User: The target is Immunity protein 51 of a polymorphic toxin system from Blastococcus, and the binder is a nanobody.

Target: MPLVSYDVAVWAGPRPADDEAAAEQFELFVEVLDDDEPPAPSSAMVAFLEDLLSVLPALDESEDPRSPWATGPEPGDVSGDFAYLTMTYPGAEAALDTVAAVARRHGLVCFDPQDERLL

Starting nanobody: QVQLVESGGGSVQAGGSLRLSCAASGRTSRIKVMAWFRQAPGKERENVAVIQWEDGSTYYAESVKGRFTISRDNAKNTVYLQMNSLKPEDTAVYYCAADYVPRRKFTSPSKYKYWGQGTQVTVSS

Predicted structure:
């Protein structure tokens, strides 16, 4: 079954030692998105999102070709120290390395939950 | 939170048909994938069918291909499993599952966060 979207997770904290540790950490973070009262985005995550959107503009009516996003990103895609970002499949082919590079320059962990790999 | 409620289970003779429904409620806007699983007594839970929510793409286990059809409601909150040409080996508890993350290992039960309570399907000879 082909994927219709390609998601990426970004979070603050120590970089996991390997892909297995990262996958375990991801499962804890993704549960936070289900919280009835999710934490406000941290200042680190806000700074990351602002930088990210300056190079990969959010989805809007103009359909900017630089935008890889299937939806948003919106503030609701960030909770505390965790961001969960959704791209189109072609958008991810073009932009996943850029998302990872922006995360890295902010000292953040970037994780691919489809392949369960650190980026 | 997402709540999933199955309905439509029951008893039927071999060769018959049943239609299962799974209604999703709660924070359904993030759901990316929904699936049917089944578990016969003494066996592990196994994938039956999967549907990707946004484009309606489907997958079927080989044992049900051509007999079962997964589909979704136009309102996007309910999935169905149409089960035709039922066999005694289809007897199981059927579970609806959903998740936010479209994973390549989509047939594994461990990749689904939300589950219904299950509905019994019994197919007699």
């Amino acid at each position: 079954m082909p994927l219709v979207s390609y998601d990426v997770a970004v979070w603050a904290g120590p970089r996991p030692a390997d892909d297995e540790a990262a996958a375990e950490q991801f499962e804890l973070f993704v549960e936070v998105l289900d919280d009835d009262e999710p934490p406000a985005p941290s200042s680190a995550m806000v700074a990351f999102l602002e930088d990210l959107l300056s190079v990969l503009p959010a989805l809007d009516e103009s359909e900017d070709p630089r935008s890889p996003w299937a939806t948003g990103p919106e503030p609701g895609d960030v909770s505390g120290d965790f961001a969960y970002l959704t791209m189109t499949y072609p958008g991810a082919e073009a932009a996943l390395d850029t998302v990872a590079a922006v995360a890295r320059r902010h000292g953040l962990v970037c994780f691919d939950p489809q392949d369960e790999r650190l980026l | 939170q997402v709540q999933l409620v199955e309905s439509g289970g029951g008893s039927v003779q071999a060769g018959g048909s049943l239609r299962l429904s799974c209604a999703a409620s709660g924070r359904t806007s993030r759901i990316k994938v929904m699936a049917w699983f089944r578990q016969a007594p003494g066996k592990e839970r196994e994938n039956v069918a999967v549907i990707q929510w946004e484009d309606g793409s489907t997958y079927y286990a080989e044992s049900v291909k051509g007999r079962f059809t997964i589909s979704r409601d136009n309102a996007k909150n309910t999935v169905y499993l149409q089960m035709n040409s039922l066999k005694p080996e289809d007897t199981a508890v059927y579970y609806c599952a959903a998740d936010y993350v479209p994973r390549r290992k989509f047939t594994s039960p461990s990749k689904y966060k939300y589950w219904g309570q299950g509905t019994q399907v019994t197919v007699s000879s």

How does this design sit on the target?

Reply: It has no reliably predicted position, so there are no contacts to describe. All structures and outcomes here come from computation, with no assay behind them. Numbering is sequential along each chain rather than by an antibody scheme. Edits are always in the nanobody, and each variant is compared with the parent, the best design so far.

User: Does Q52N/P102I/R103G favour binding or disfavour it?

Reply: It is predicted to disfavour it. The edits shorten an amide side chain in CDR2 and remove a rigid proline and a positive charge from CDR3. Neither design has a dependable pose, so contacts cannot explain the decline.

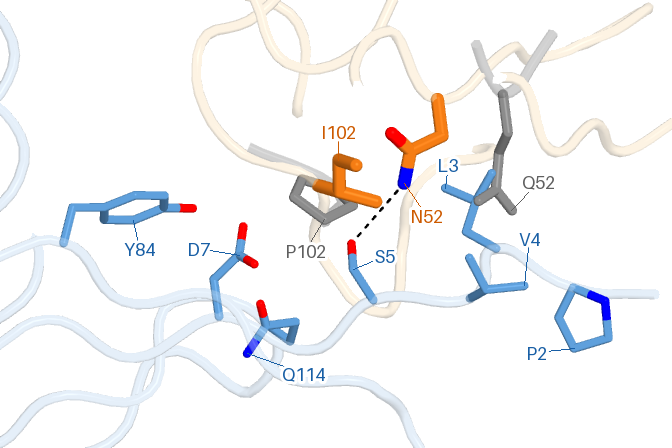
P102I and Q52N near target V4, D7 and Q114, with old side chains gray, new ones orange and target residues blue. Throughout, dashed lines are the polar contacts of just the one model drawn; the text goes by what most predictions agree on, which may be fewer bonds.

User: Is Q52L/R103L/R104N likely to be harmful to binding?

Reply: Yes, it is predicted to be harmful. Leucines enter CDR2 and CDR3, and CDR3 gives up two positive charges. The placement stays uncertain, and no single edit can be blamed.

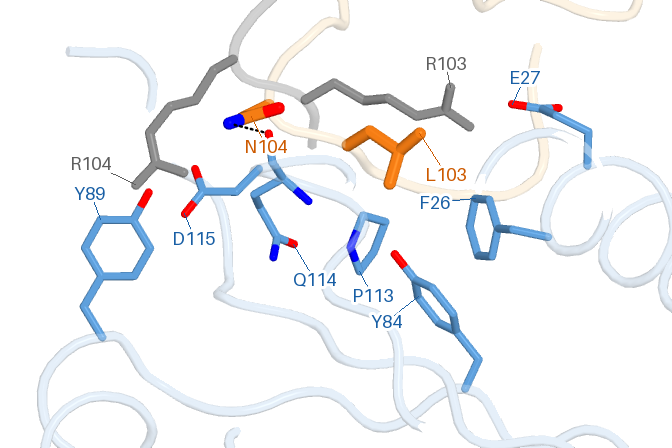
R104N and R103L near target F26, E27, Q114 and D115.

User: Would the R30Y variant outcompete the parent for the target?

Reply: No, it is expected to lose. An aromatic ring replaces a flexible, charged side chain in CDR1, with no trustworthy contacts before or after to show why that hurts.

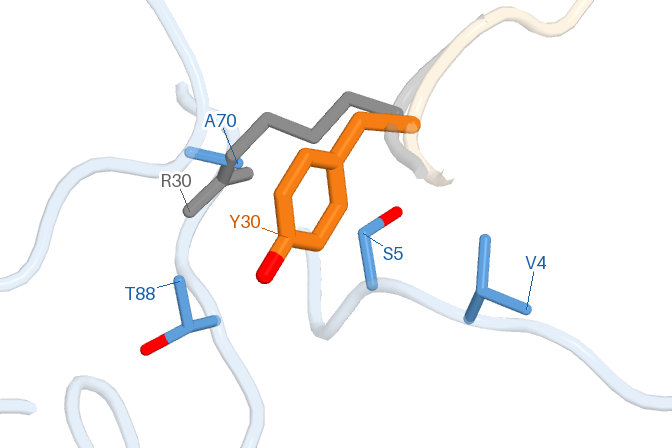
R30Y near target V4, S5, A70 and T88, with the old binder laid onto the new pose.

User: How should D55N/V101D be ranked against the parent?

Reply: Below it in predicted binding. CDR2 loses a negative charge, while CDR3 gains one in place of a small hydrophobic residue. With no settled pose, the cause remains open.

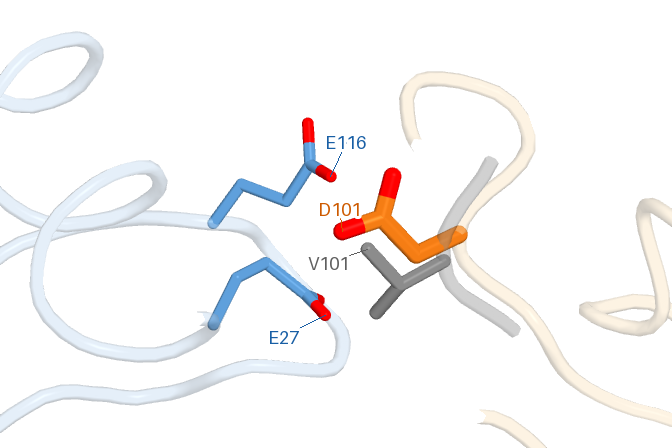
V101D near target E27 and E116, with the old binder superposed on the new pose.

User: Does Q52E/E54K/Y114I help binding or hinder it?

Reply: It hinders it, by prediction. The edits rearrange charge in CDR2 and remove an aromatic ring from CDR3, but neither design is placed well enough to reveal which matters.

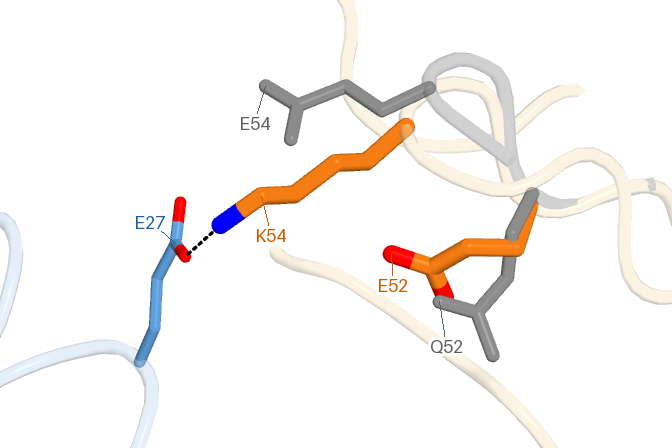
Q52E and E54K near target E27, with the old binder laid onto the new pose.

User: Is T58V likely to harm binding?

Reply: No, it is predicted to be about neutral. Swapping a hydroxyl for a methyl keeps the shape of this CDR2 residue and leaves the pose unresolved. The starting design remains the parent.

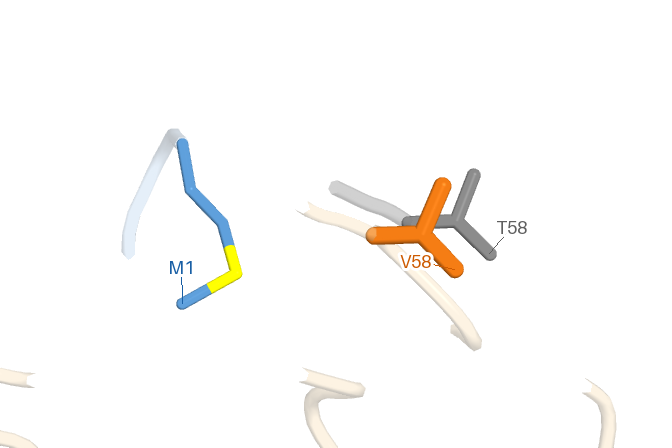
T58V shown with target M1.

User: Would R27K/S57T/R103Y outcompete the parent?

Reply: Yes, the prediction suggests it would, and it becomes the new parent. A credible pose now appears. In CDR1, K27 hydrogen-bonds to the backbone of target D34 and D35, and in CDR2, T57 rests against target M1. In CDR3, Y103 hydrogen-bonds to target E27 and lies against target P113 and E116. Tyrosine offers both a ring for packing and a hydroxyl for an acidic partner, although this variant alone cannot divide the credit among the edits.

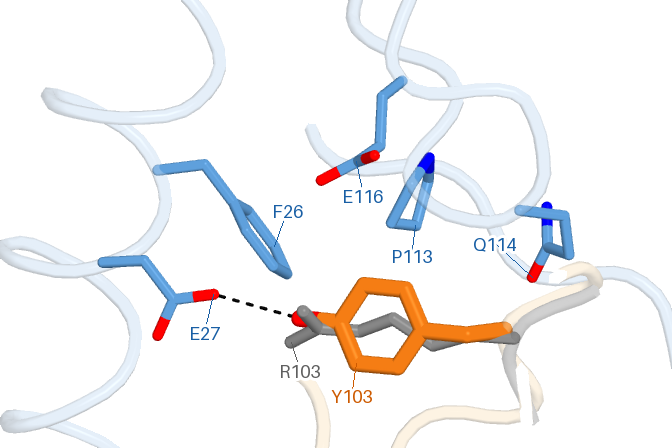
R103Y among target F26, E27, P113, Q114 and E116.

User: Where should K27R rank against this parent?

Reply: Far below it in predicted binding. Restoring arginine costs the defined pose, including lysine's hydrogen bonds to the backbone of target D34 and D35. Both residues are positive, so charge alone is not enough. Lysine's compact tip may fit that stretch of backbone better than arginine's broad, flat group. K27 stays.

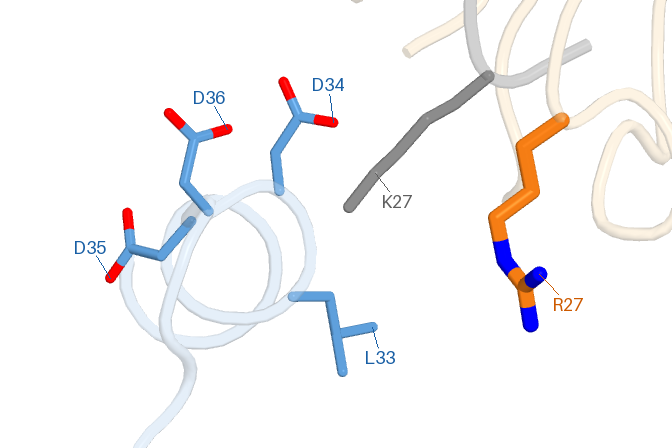
K27R beside target L33, D34, D35 and D36.

User: Does R30G/Y59N/Y103R favour binding or disfavour it?

Reply: It strongly disfavours modelled binding. In the parent, R30 hydrogen-bonds to the backbone of target G76, Y59 just grazes target M1, and Y103 engages target E27, P113 and E116. The variant has no reliable placement. Losing the ring at 103 is a plausible cause, but the other edits may share the blame.

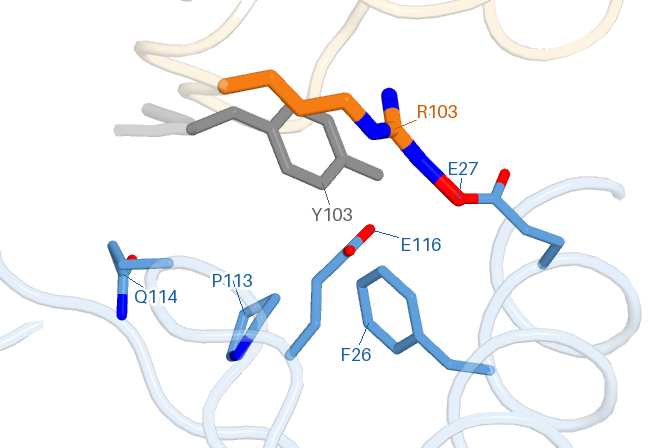
Y103R near target F26, E27, P113 and E116.

User: Is Q52R likely to be harmful to binding?

Reply: No, it is predicted to be beneficial, and it is carried forward. This CDR2 glutamine lies against target M1 and V4 and hydrogen-bonds to the backbone of target P2 and V4. Arginine instead hydrogen-bonds to target Y89. Its reach and positive charge may suit this acidic target, though the exchange of contacts does not by itself explain the gain.

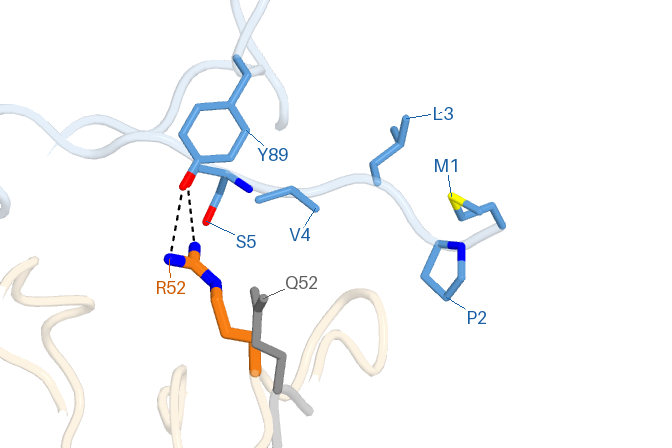
Q52R near target M1, P2, V4 and Y89.

User: Would R30M/Y114F outcompete the parent?

Reply: No, it is expected to lose by a wide margin. In the parent, R30 now leans on target L33, and Y114 hydrogen-bonds to target D34. With the edits, the pose becomes uncertain. Both replacements keep much of the bulk but drop a charge or a hydroxyl, suggesting that this acidic patch needs polar partners. Their separate effects are unknown.

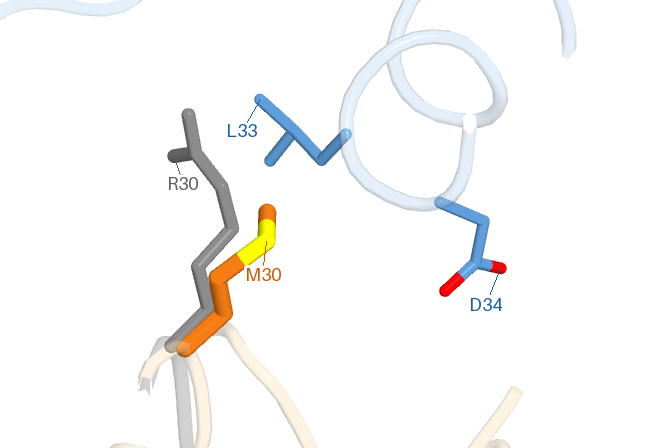
R30M near target L33 and D34, with the variant laid onto the earlier design's pose.

User: How should K113R be ranked against the parent?

Reply: Above it in predicted binding, so it becomes the parent. The CDR3 lysine forms salt bridges with target E31 and D34, whereas arginine pairs with target E27. Elsewhere, binder Y100 loses its hydrogen bond to target D34, and binder V101 leaves target P113. Arginine can meet a carboxylate with a broad hydrogen-bonding edge, so a better-placed salt bridge may outweigh those losses.

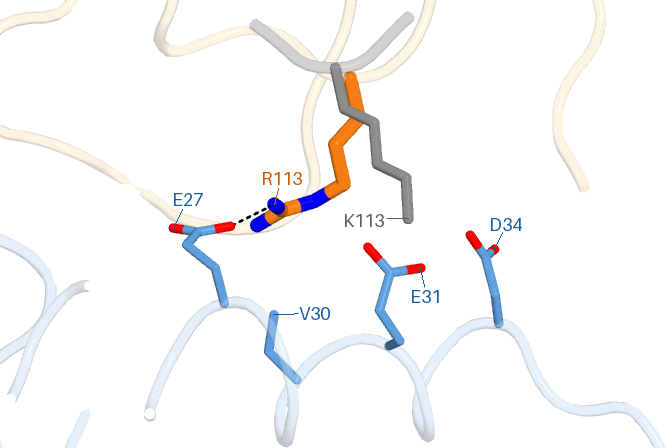
K113R beside target E27, V30, E31 and D34.

User: Does Y103V favour binding or disfavour it?

Reply: It is predicted to disfavour it heavily. Tyrosine hydrogen-bonds to target E27 and presses against target E116, while the valine variant has no dependable pose. As a lone edit, this shows that the design relies on position 103. Valine probably lacks the reach for that packing, and it has no hydroxyl to offer. Y103 stays.

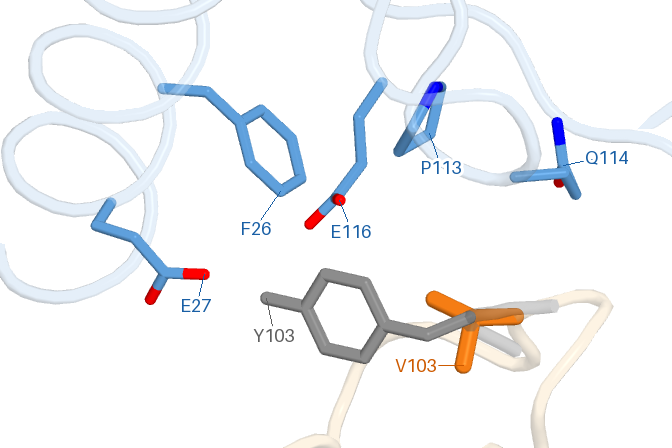
Y103V among target F26, E27, Q114 and E116.

User: Is R52L/Y103I/R104N likely to harm binding?

Reply: Yes, the predicted harm is large. In the parent, R52 now sits against target M1 and L3, and Y103 contacts target E27 and E116. Binder R104 makes a salt bridge with target D115 and a backbone-to-backbone hydrogen bond with target Q114. The variant cannot be placed with confidence. Given Y103V, losing the tyrosine might be enough, so the cost of removing either arginine is unclear.

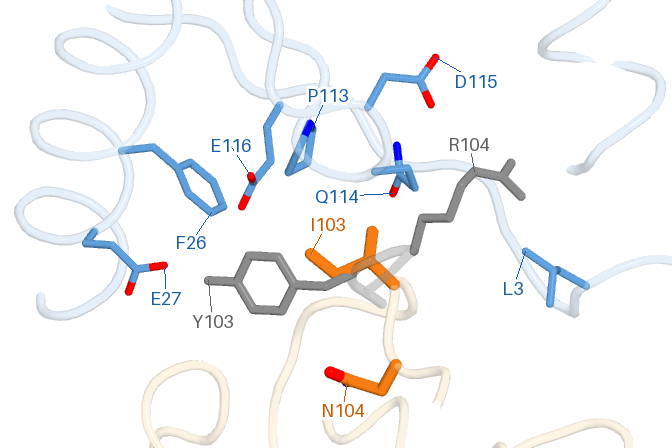
Y103I and R104N near target E27, Q114, D115 and E116.

User: Would K32R/S108D outcompete the parent?

Reply: Yes, it is expected to, and both edits are kept. In CDR1, R32 retains lysine's hydrogen bond to target S5 and salt bridge with target D7, both on a strand. Binder position 108 has no lasting target contact before or after. Elsewhere, binder Q1 gains a hydrogen bond to target D34, and binder Y114 gains packing against the same residue. Arginine may improve the geometry at the strand, or aspartate may influence CDR3 indirectly; the pair does not separate these possibilities.

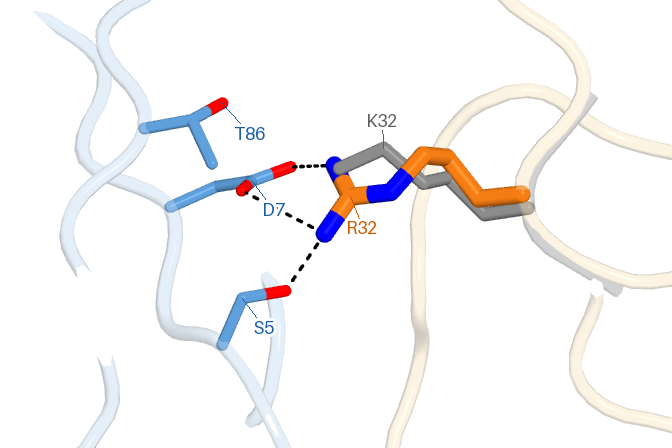
K32R beside target S5, D7 and T86.

User: How should R32H/V101L rank against that parent?

Reply: Far below it in computed binding. The parent's R32 bonds to target S5 and D7, and its V101 nestles against target F26, but the variant has no secure pose. Histidine is shorter and mostly uncharged, so it probably cannot sustain the salt bridge, while the larger leucine may crowd target F26. Either or both could be responsible.

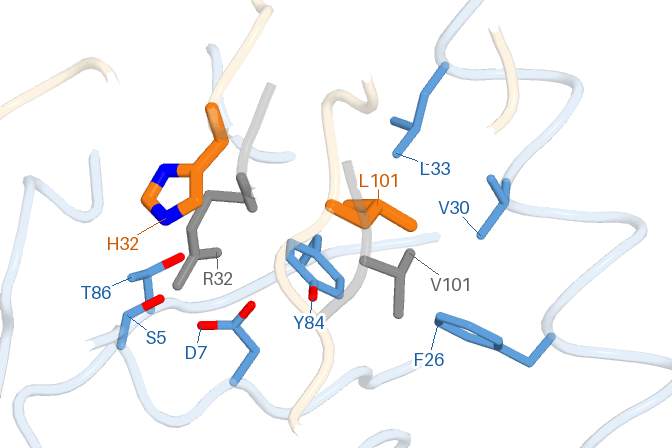
V101L and R32H near target S5, D7, F26 and V30.

User: Does D55V/Y100W favour binding or disfavour it?

Reply: It strongly disfavours predicted binding, so the parent stands. The variant still has a defined pose, with V55 touching target V4 as D55 does. Binder W100 packs against target V30 and L33 but lacks tyrosine's hydrogen bond to the V30 backbone and its contact with target D34. Binder Q1 also loses its hydrogen bonds to target D34, and binder T57 parts from target M1. The bulkier ring may shift the nanobody, though the edit at 55 could contribute too.

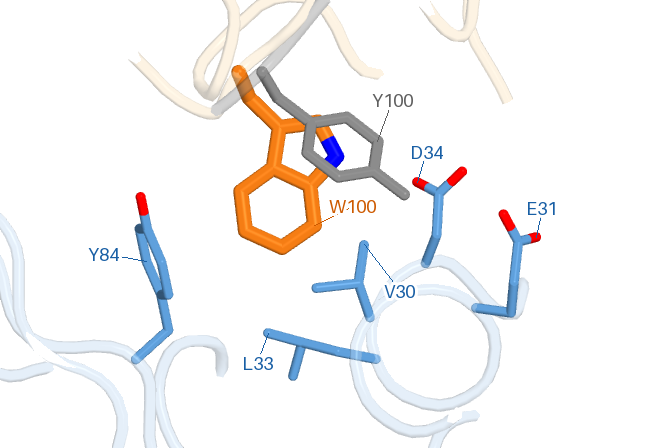
Y100W beside target V30, E31, L33 and D34.

User: Which design is best overall?

Reply: The one carrying R27K/K32R/Q52R/S57T/R103Y/S108D/K113R. Its predicted binding is far better than that of the starting design, with moderate confidence in the modelled interface.

Final nanobody: QVQLVESGGGSVQAGGSLRLSCAASGKTSRIRVMAWFRQAPGKERENVAVIRWEDGTTYYAESVKGRFTISRDNAKNTVYLQMNSLKPEDTAVYYCAADYVPYRKFTDPSKYRYWGQGTQVTVSS

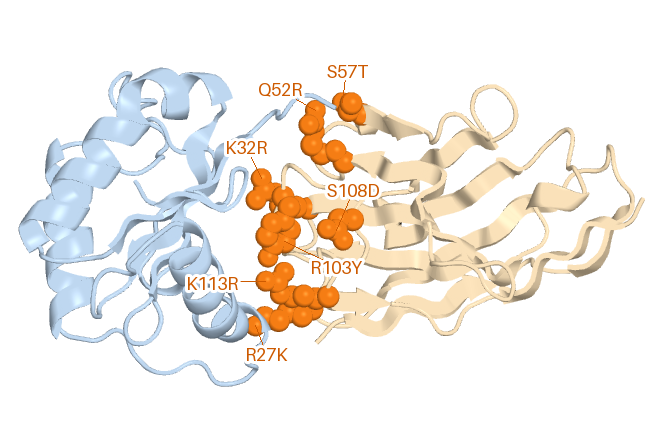
The whole final complex, with the target pale blue, the binder pale orange and side chains that differ from the start as orange spheres.

User: What does this target want from a binder?

Reply: The predictions favour positive side chains and tyrosines precisely placed on an acidic surface. Single edits give the clearest evidence. Binder position 27 prefers lysine to arginine against the target backbone from L33 to D35. Position 103 prefers tyrosine to valine, packing against target F26 and E116 and bonding to target E27. Arginine does better than lysine at 113, also facing target E27, and better than glutamine at 52, where it ends up against target M1, P2 and V4.

Evidence elsewhere comes from combined edits and is less certain. It favours arginines at binder positions 32 and 104 for target D7 and D115, a compact V101 against target F26, and R30, Y100 and Y114 around target L33 and D34. Binder T57 joins V50 and F106 in covering target M1.

The predictions argue against treating lysine and arginine as interchangeable, since the preference reverses between positions. They also disfavour variants that strip charges or hydroxyls from these contacts, and they suggest caution with larger side chains at binder positions 100 and 101.